Engineer: The target is a DUF2787 domain-containing protein from Enterobacterales, possibly just one domain of it. Its site combines a helical face with neighbouring strands and loops, and the binder is a 94-residue minibinder.

Target sequence: MNCILPLQRGFIGILEKHRKPGECILNFRSPDYSPEGGYRPVEIRLVGDALDYITEFAYFGVWPELEKSLDFDFGQGIGFQPLTGCTDIRRYHELFQLWQRNFTAYYRAGVYEVKP

Starting binder: MERLIRDLKAAIRRFKEALEEALEEGGEMSDEKMVEHLSVIFYLAVYIARQAYLAGDKKVRREMEEIIRIAMEIARTKDVKAALEALSRFRISR

Predicted complex (target, then binder):
């Protein structure tokens, strides 16, 4: 599994468990997620052995639709949050390490239903 | 939730240290360095607020709403001195 930012063993294990050969998009969703709270849905695209993007979505109070709340676009080298806009993904090194640890913990706690 | 609060406190401490250093060196901080610090703080505060909501912990939720407001104002103004003052007044009950 290839990425320009360091990957954690626990996160790699989750990706390897659910990936399909070639290109695939994995969706991690909590049935309890609502505008009131809960675990935000996550979409991850893999292309061969490459991690292409990770997108986390959220409801924002003005709109009744899910919008991007955090995006690691490894394919384009862009990180995004609404607070700070687009930036060079290398500025997200610490955030990505934190995100992986939290995502892995939530996954292991059984929070997500995984859709291939 | 206790690990995330510990991480948030550390992230705030590191940002305050960087802001103090910037003030000593001319009062400016690059947008890129602001983004590095704010991205971590914002992410942690939002997740703690969510866990506090689920646990019914109104005090922690209110504190996270406050640090989110502080982070948004820092991102808007990029005022190093005001940022340091606001972060120095902020307290987490846990």
């Amino acid at each position: 599994m290839n990425c320009i930012l360091p990957l954690q063993r626990g996160f790699i294990g989750i990706l390897e468990k659910h990936r399909k050969p070639g290109e695939c998009i994995l969706n991690f969703r909590s049935p309890d997620y609502s505008p009131e709270g809960g675990y935000r849905p996550v979409e991850i695209r893999l292309v061969g052995d490459a991690l292409d993007y990770i997108t986390e979505f959220a409801y924002f109070g003005v709109w009744p639709e899910l919008e991007k709340s955090l995006d690691f676009d490894f394919g384009q080298g862009i990180g995004f949050q609404p607070l700070t806009g687009c930036t060079d993904i290398r500025r997200y090194h610490e955030l990505f390490q934190l995100w992986q640890r939290n995502f892995t913990a939530y996954y292991r706690a059984g929070v997500y239903e995984v859709k291939p | 939730m206790e690990r995330l609060i510990r991480d948030l406190k550390a992230a705030i401490r590191r940002f305050k240290e960087a802001l103090e250093e910037a003030l000593e060196e001319g009062g400016e901080m690059s947008d890129e360095k602001m983004v590095e610090h704010l991205s971590v703080i914002f992410y942690l505060a939002v997740y703690i607020a969510r866990q506090a909501y689920l646990a019914g912990d109104k005090k922690v939720r209110r504190e996270m709403e406050e640090i989110i407001r502080i982070a948004m104002e820092i991102a808007r103004t990029k005022d190093v001195k005001a940022a340091l003052e606001a972060l120095s007044r902020f307290r987490i009950s846990r």

How do they fit together?

Analyst: The binder's second helix does most of the touching. Its V40, Y43 and L44 cover a hydrophobic patch around target L95, L98 and W99. Toward one end it meets target L83 and R91, and toward the other, target Y106 and the loop from E36 to R40. All structures and effects on binding here are computed predictions, not measurements.

Engineer: The starting binder is our working design for the first round. Evaluate the effect of Y43V on affinity.

Analyst: No discernible effect is predicted, so Y43 stays. In the middle of helix 2, the tyrosine lies against target L70, L95, L98 and W99, while valine reaches only L95. Binder S39 trades its contact with target Y92 for a hydrogen bond to Q81, which may offset some of the lost packing.

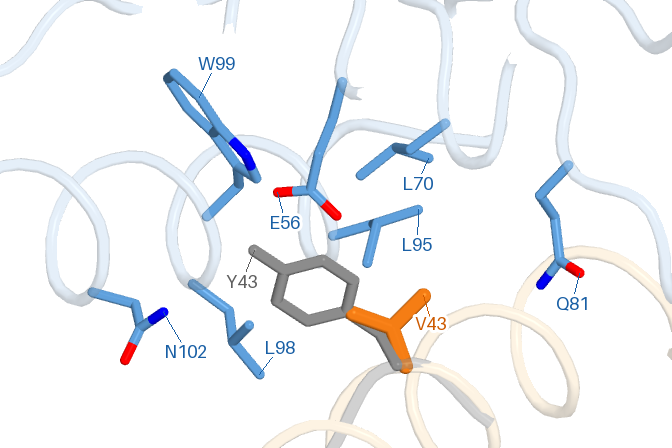
Y43V, with the old side chain in gray, the new one in orange and target residues, including L70, L95, L98 and W99, in blue. The close-ups each come from a single predicted structure, whose polar contacts are dashed; the text follows the consensus of the predictions, so the two can differ.

Engineer: I need a binder at least as good as the working design. Does E36D clear that bar?

Analyst: No, it is predicted to fall short. Binder E36, on helix 2, rests against target R91 and forms a salt bridge with it. Aspartate keeps the charge but is a carbon shorter, so reach may be the problem, though the variant has no reliable modelled placement to confirm that.

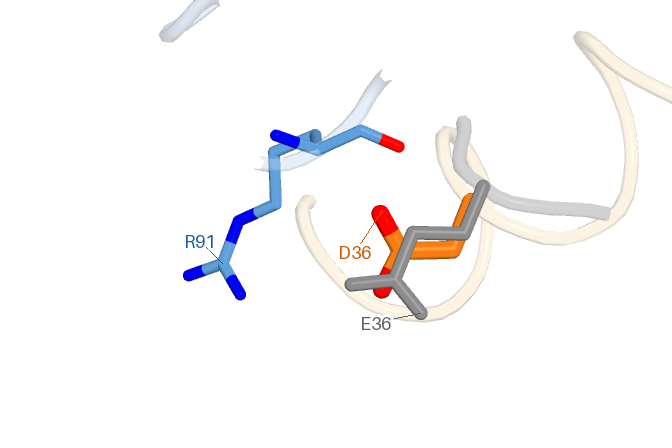
E36D on the binder, shown with target R91.

Engineer: Is Y47K expected to increase affinity?

Analyst: No, a decrease is expected. Y47, on helix 2, hydrogen-bonds to target E56 and lies against both it and Y106. The lysine variant cannot be placed with confidence. Lysine might seem a good partner for E56, but target R40 is also nearby and may repel it.

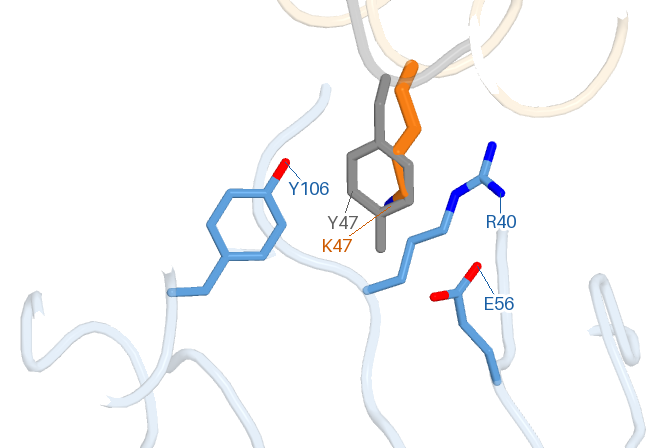
Y47K, shown with target R40, E56 and Y106.

Engineer: What effect does F42Y have on affinity?

Analyst: Predicted affinity increases, and F42Y enters the working design. Either ring at this helix 2 position sits against target L83. Farther along, binder Y47 loses target E56 and meets Y39, binder L54 reaches target G37, and binder V35 leaves target T87. The added hydroxyl shows no hydrogen bond of its own, so the benefit may come from a shift in how the helix sits.

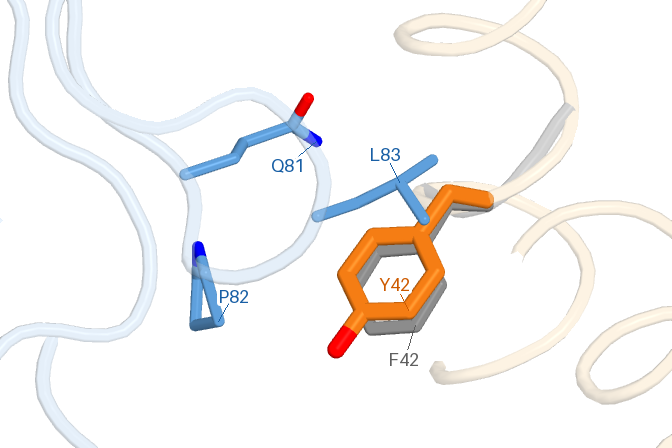
F42Y, shown with target Q81, P82 and L83.

Engineer: Does S39Y at least match this new working design?

Analyst: No, it is predicted to fall far short. Binder S39, on helix 2, tucks against target Y92 and makes a backbone hydrogen bond with Q81. The tyrosine variant has no dependable bound structure, but a large ring probably cannot fit where the proteins approach so closely.

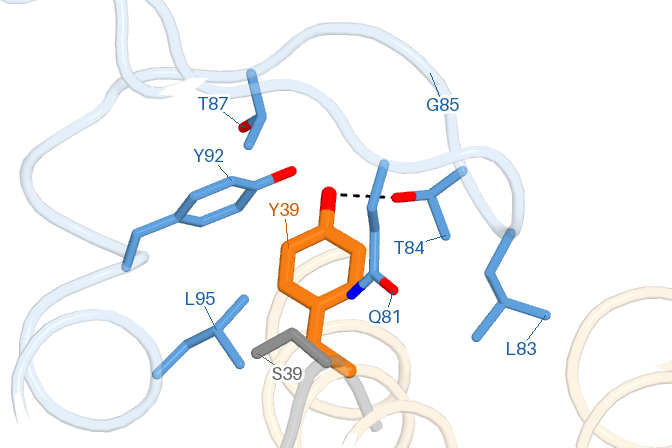
S39Y, shown with target residues including Q81, T84, Y92 and L95.

Engineer: Should L38A increase affinity?

Analyst: No, a large decrease is expected. Binder L38, on helix 2, only grazes target L83, and the alanine variant's position on the target is uncertain. So slight a contact does not explain the loss. The leucine may instead support the binder's own fold.

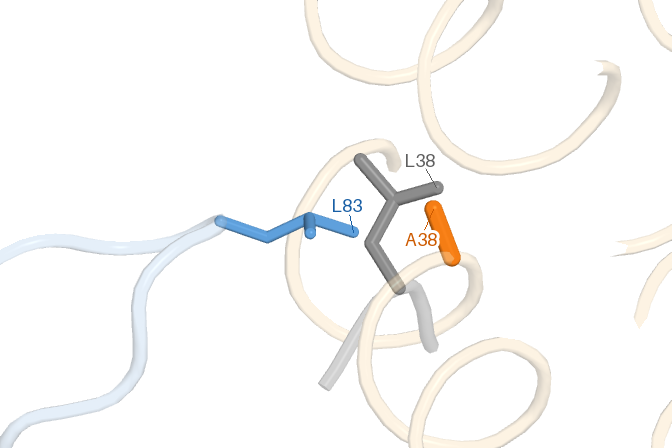
L38A, shown with target L83.

Engineer: Evaluate the effect of Y43H.

Analyst: Predicted affinity drops sharply. In the working design, Y43 covers target L70, L95, L98 and W99 and hydrogen-bonds to N102. Histidine yields no trustworthy arrangement. Since valine is tolerated here, albeit in the starting binder, a polar ring in a hydrophobic patch is a likelier cause than lost size.

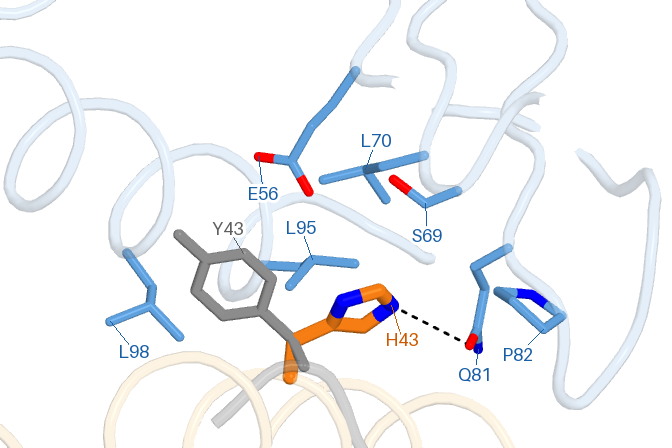
Y43H, shown with target residues including L70, Q81, L95 and L98.

Engineer: Is the L38M variant at least as good as the working design?

Analyst: Yes, it is predicted to match it, though a tie leaves L38 in place. Methionine settles against target L83, which leucine only brushes. Taken with the alanine result, this suggests that the position needs hydrophobic bulk more than a closer contact with the target.

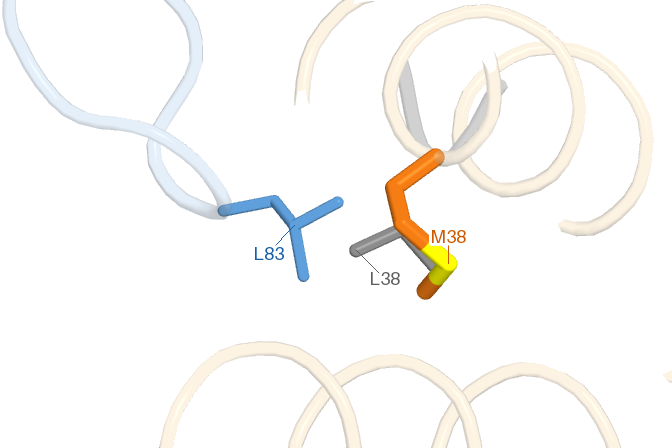
L38M, shown with target L83.

Engineer: Is R3W expected to strengthen binding?

Analyst: No, it is expected to make no difference. R3, on helix 1, sits near the similarly positive target R101. Tryptophan removes that pairing but hardly reaches R101. The repulsion may cost little at this edge, where water can screen it.

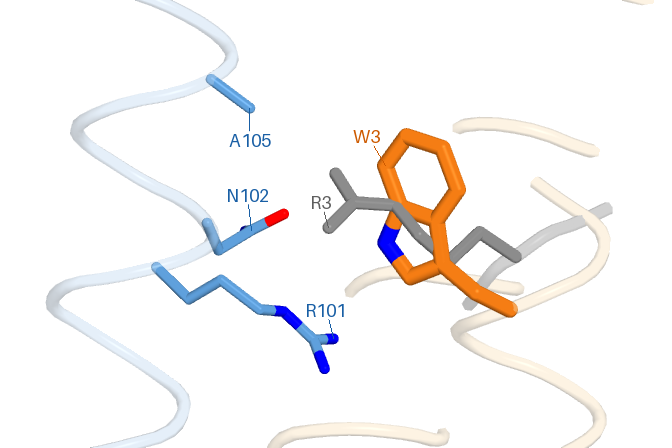
R3W, shown with target R101, N102 and A105.

Engineer: How does Y42A affect affinity?

Analyst: Computed affinity decreases. Alanine still touches target L83, as tyrosine does, but binder Y47 loses its contact with target Y39. A methyl group offers much less surface than a ring, and it may not hold the helix in the same position.

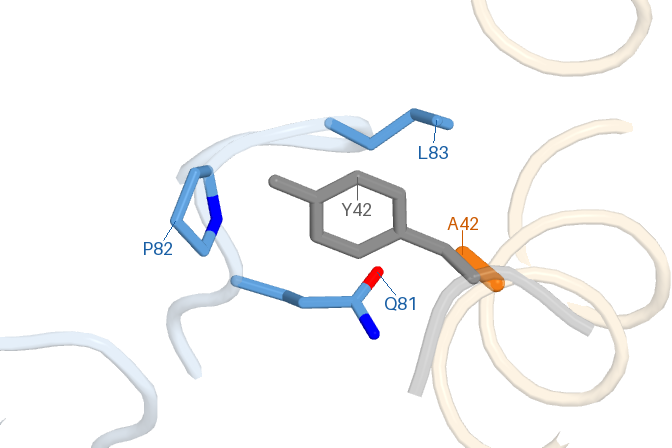
Y42A, shown with target Q81, P82 and L83.

Engineer: Does D7W clear the bar set by the working design?

Analyst: Yes, it draws level in the prediction, but is not carried forward. D7, on helix 1, forms a salt bridge with target R101, whereas tryptophan lies across L98, R101 and N102. Binder R3 gains a hydrogen bond to target N102, while binder Y43 loses touch with target L98. The gains and losses plausibly cancel.

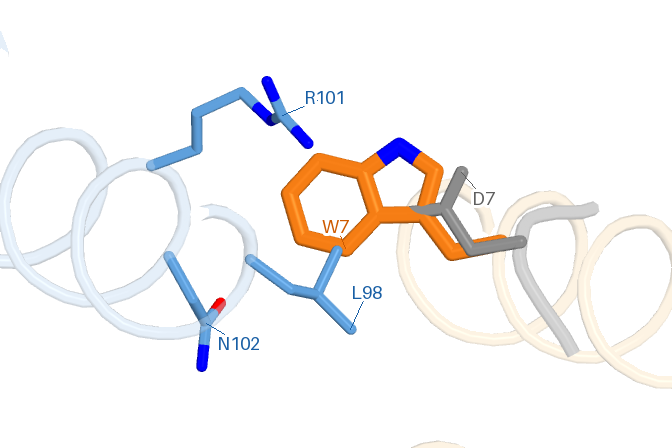
D7W, shown with target L98, R101 and N102.

Engineer: Is Y47Q expected to increase affinity?

Analyst: Yes, an increase is expected, and Y47Q joins F42Y in the working design. Before the change, the tyrosine lies against target Y39, R40 and Y106. Glutamine instead hydrogen-bonds to Y106. Binder V40 also gains contact with target L98, and binder Y53 replaces L54 against target G37. A slimmer, neutral side chain may fit this polar spot better, without the charge that lysine brings.

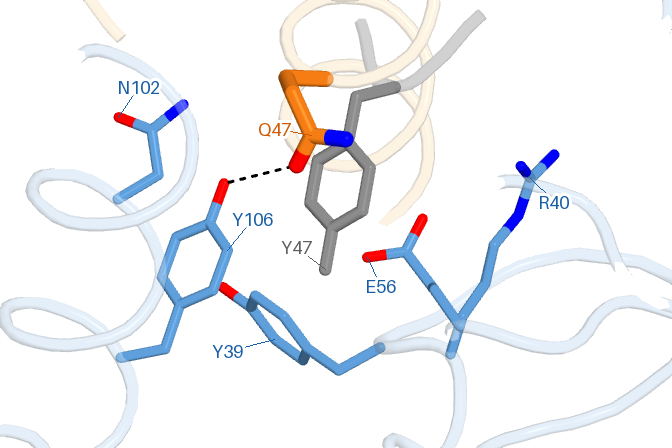
Y47Q, shown with target Y39, R40, E56, N102 and Y106.

Engineer: Evaluate M72E for this round.

Analyst: Modelled affinity is about the same, so M72 stays. Both side chains reach from helix 3 to target L83, although the variant loses the contact between binder Y53 and target G37. Glutamate may lay its carbon stem against the leucine while keeping its charge in water.

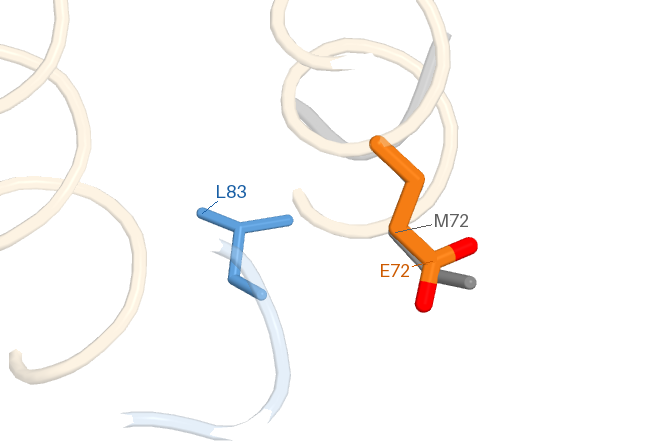
M72E, shown with target L83.

Engineer: I need to match the working design or beat it. Does R50D do that?

Analyst: Yes, it is predicted to surpass it by a wide margin, and becomes the working design. R50, on helix 2, forms a salt bridge with target E56 but presses against the positive target R40. Aspartate gives up E56 and forms a salt bridge with R40. It also nestles against target G37 and G38, with a hydrogen bond between its backbone and that of G38. Next door, binder Q51 gains contact with target Y39 and a hydrogen bond to Y106. Turning repulsion into attraction with a shorter side chain probably lets the helix draw close to the loop.

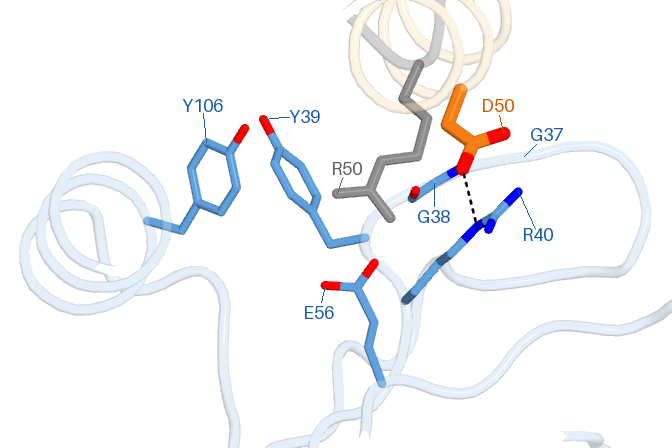
R50D, shown with target G37, G38, Y39, R40, E56 and Y106.

Engineer: Would D50W be expected to raise affinity?

Analyst: No, a large decrease is expected. Tryptophan touches target G38 and Y39, but the salt bridge to R40 and the backbone hydrogen bond are gone. Binder Q51 and Y53 also lose contacts with that loop. Like arginine, it may be too bulky here, and it offers no negative charge.

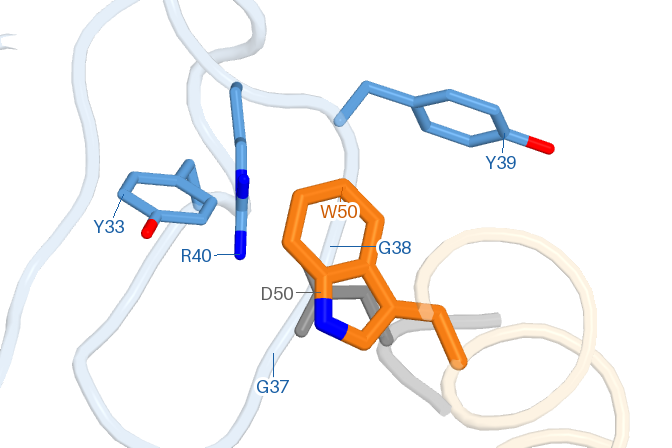
D50W, shown with target Y33, G37, G38, Y39 and R40.

Engineer: What does V35I do to affinity?

Analyst: Nothing discernible is predicted, and V35 stays. Near the start of helix 2, valine rests against target T84 and R91. Isoleucine keeps both and also reaches T87. There seems to be room for the extra carbon, but little reward for it.

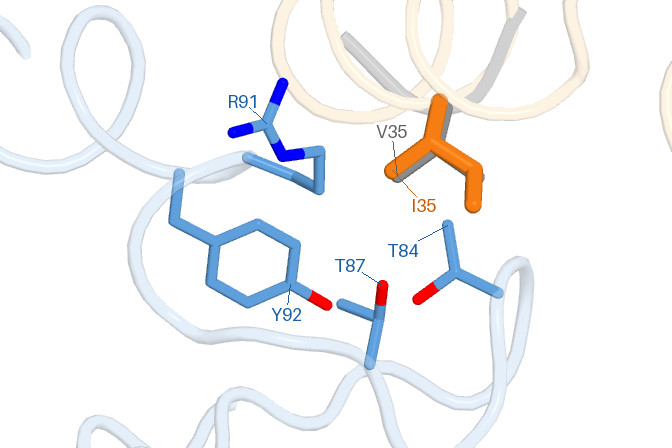
V35I, shown with target T84, T87, R91 and Y92.

Engineer: Does V46Q hold up against the working design?

Analyst: Yes, it is predicted to equal it, without replacing it. V46, on helix 2, only skims target R40, while glutamine lies against it and forms a hydrogen bond. With binder D50 already paired to R40, that bond may only repay the cost of taking a flexible polar group out of water.

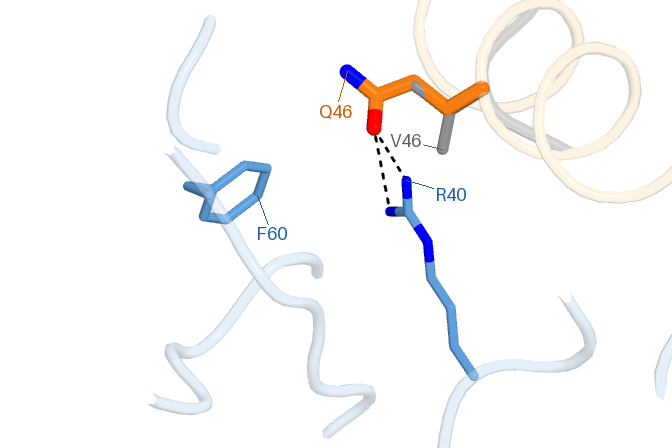
V46Q, shown with target R40 and F60.

Engineer: Is Q51L expected to increase affinity?

Analyst: No, it is expected to stay level, so Q51 remains. Late in helix 2, glutamine touches target Y39 and hydrogen-bonds to Y106. Leucine rests against both rings, so hydrophobic contact appears to make up for the lost bond.

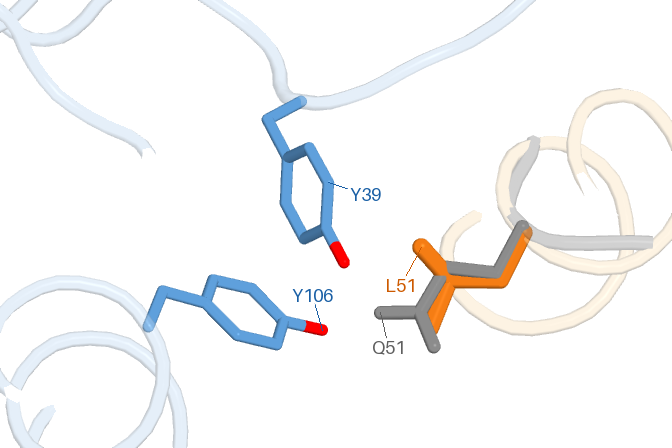
Q51L, shown with target Y39 and Y106.

Engineer: Which variant ranks best overall?

Analyst: The working design carrying F42Y, Y47Q and R50D. It is predicted to bind far better than the starting binder, and its interface is modelled with confidence.

Final sequence: MERLIRDLKAAIRRFKEALEEALEEGGEMSDEKMVEHLSVIYYLAVQIADQAYLAGDKKVRREMEEIIRIAMEIARTKDVKAALEALSRFRISR

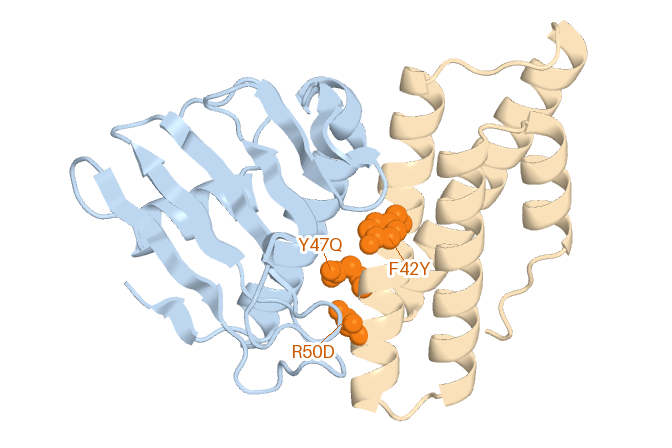
The whole final complex, with the target in pale blue, the binder in pale orange and the side chains that differ from the start as orange spheres.

Engineer: What does this target want from a binder?

Analyst: The predictions favor an interface carried by helix 2, with chemistry that varies along its length. Facing the target's G37 to R40 loop, they favor a short, acidic side chain at binder position 50, where aspartate far outranks arginine and tryptophan. At binder position 47, they prefer neutral glutamine, which hydrogen-bonds to target Y106.

In the middle of that helix, position 43 appears to need hydrophobic character against target L95, and position 42 fares best with tyrosine against target L83. Earlier in the helix, the predictions favor a small residue at 39, a sizeable hydrophobic one at 38, and glutamate at 36 to reach target R91. Binder positions 3, 7, 35, 46, 51 and 72 tolerate the changes tried, but extra contacts there bring no predicted gain.

On the binder, the predictions argue against bulk at 39 or 50, positive charge at 47 or 50, histidine at 43, and shortening the side chains at 36, 38 or 42.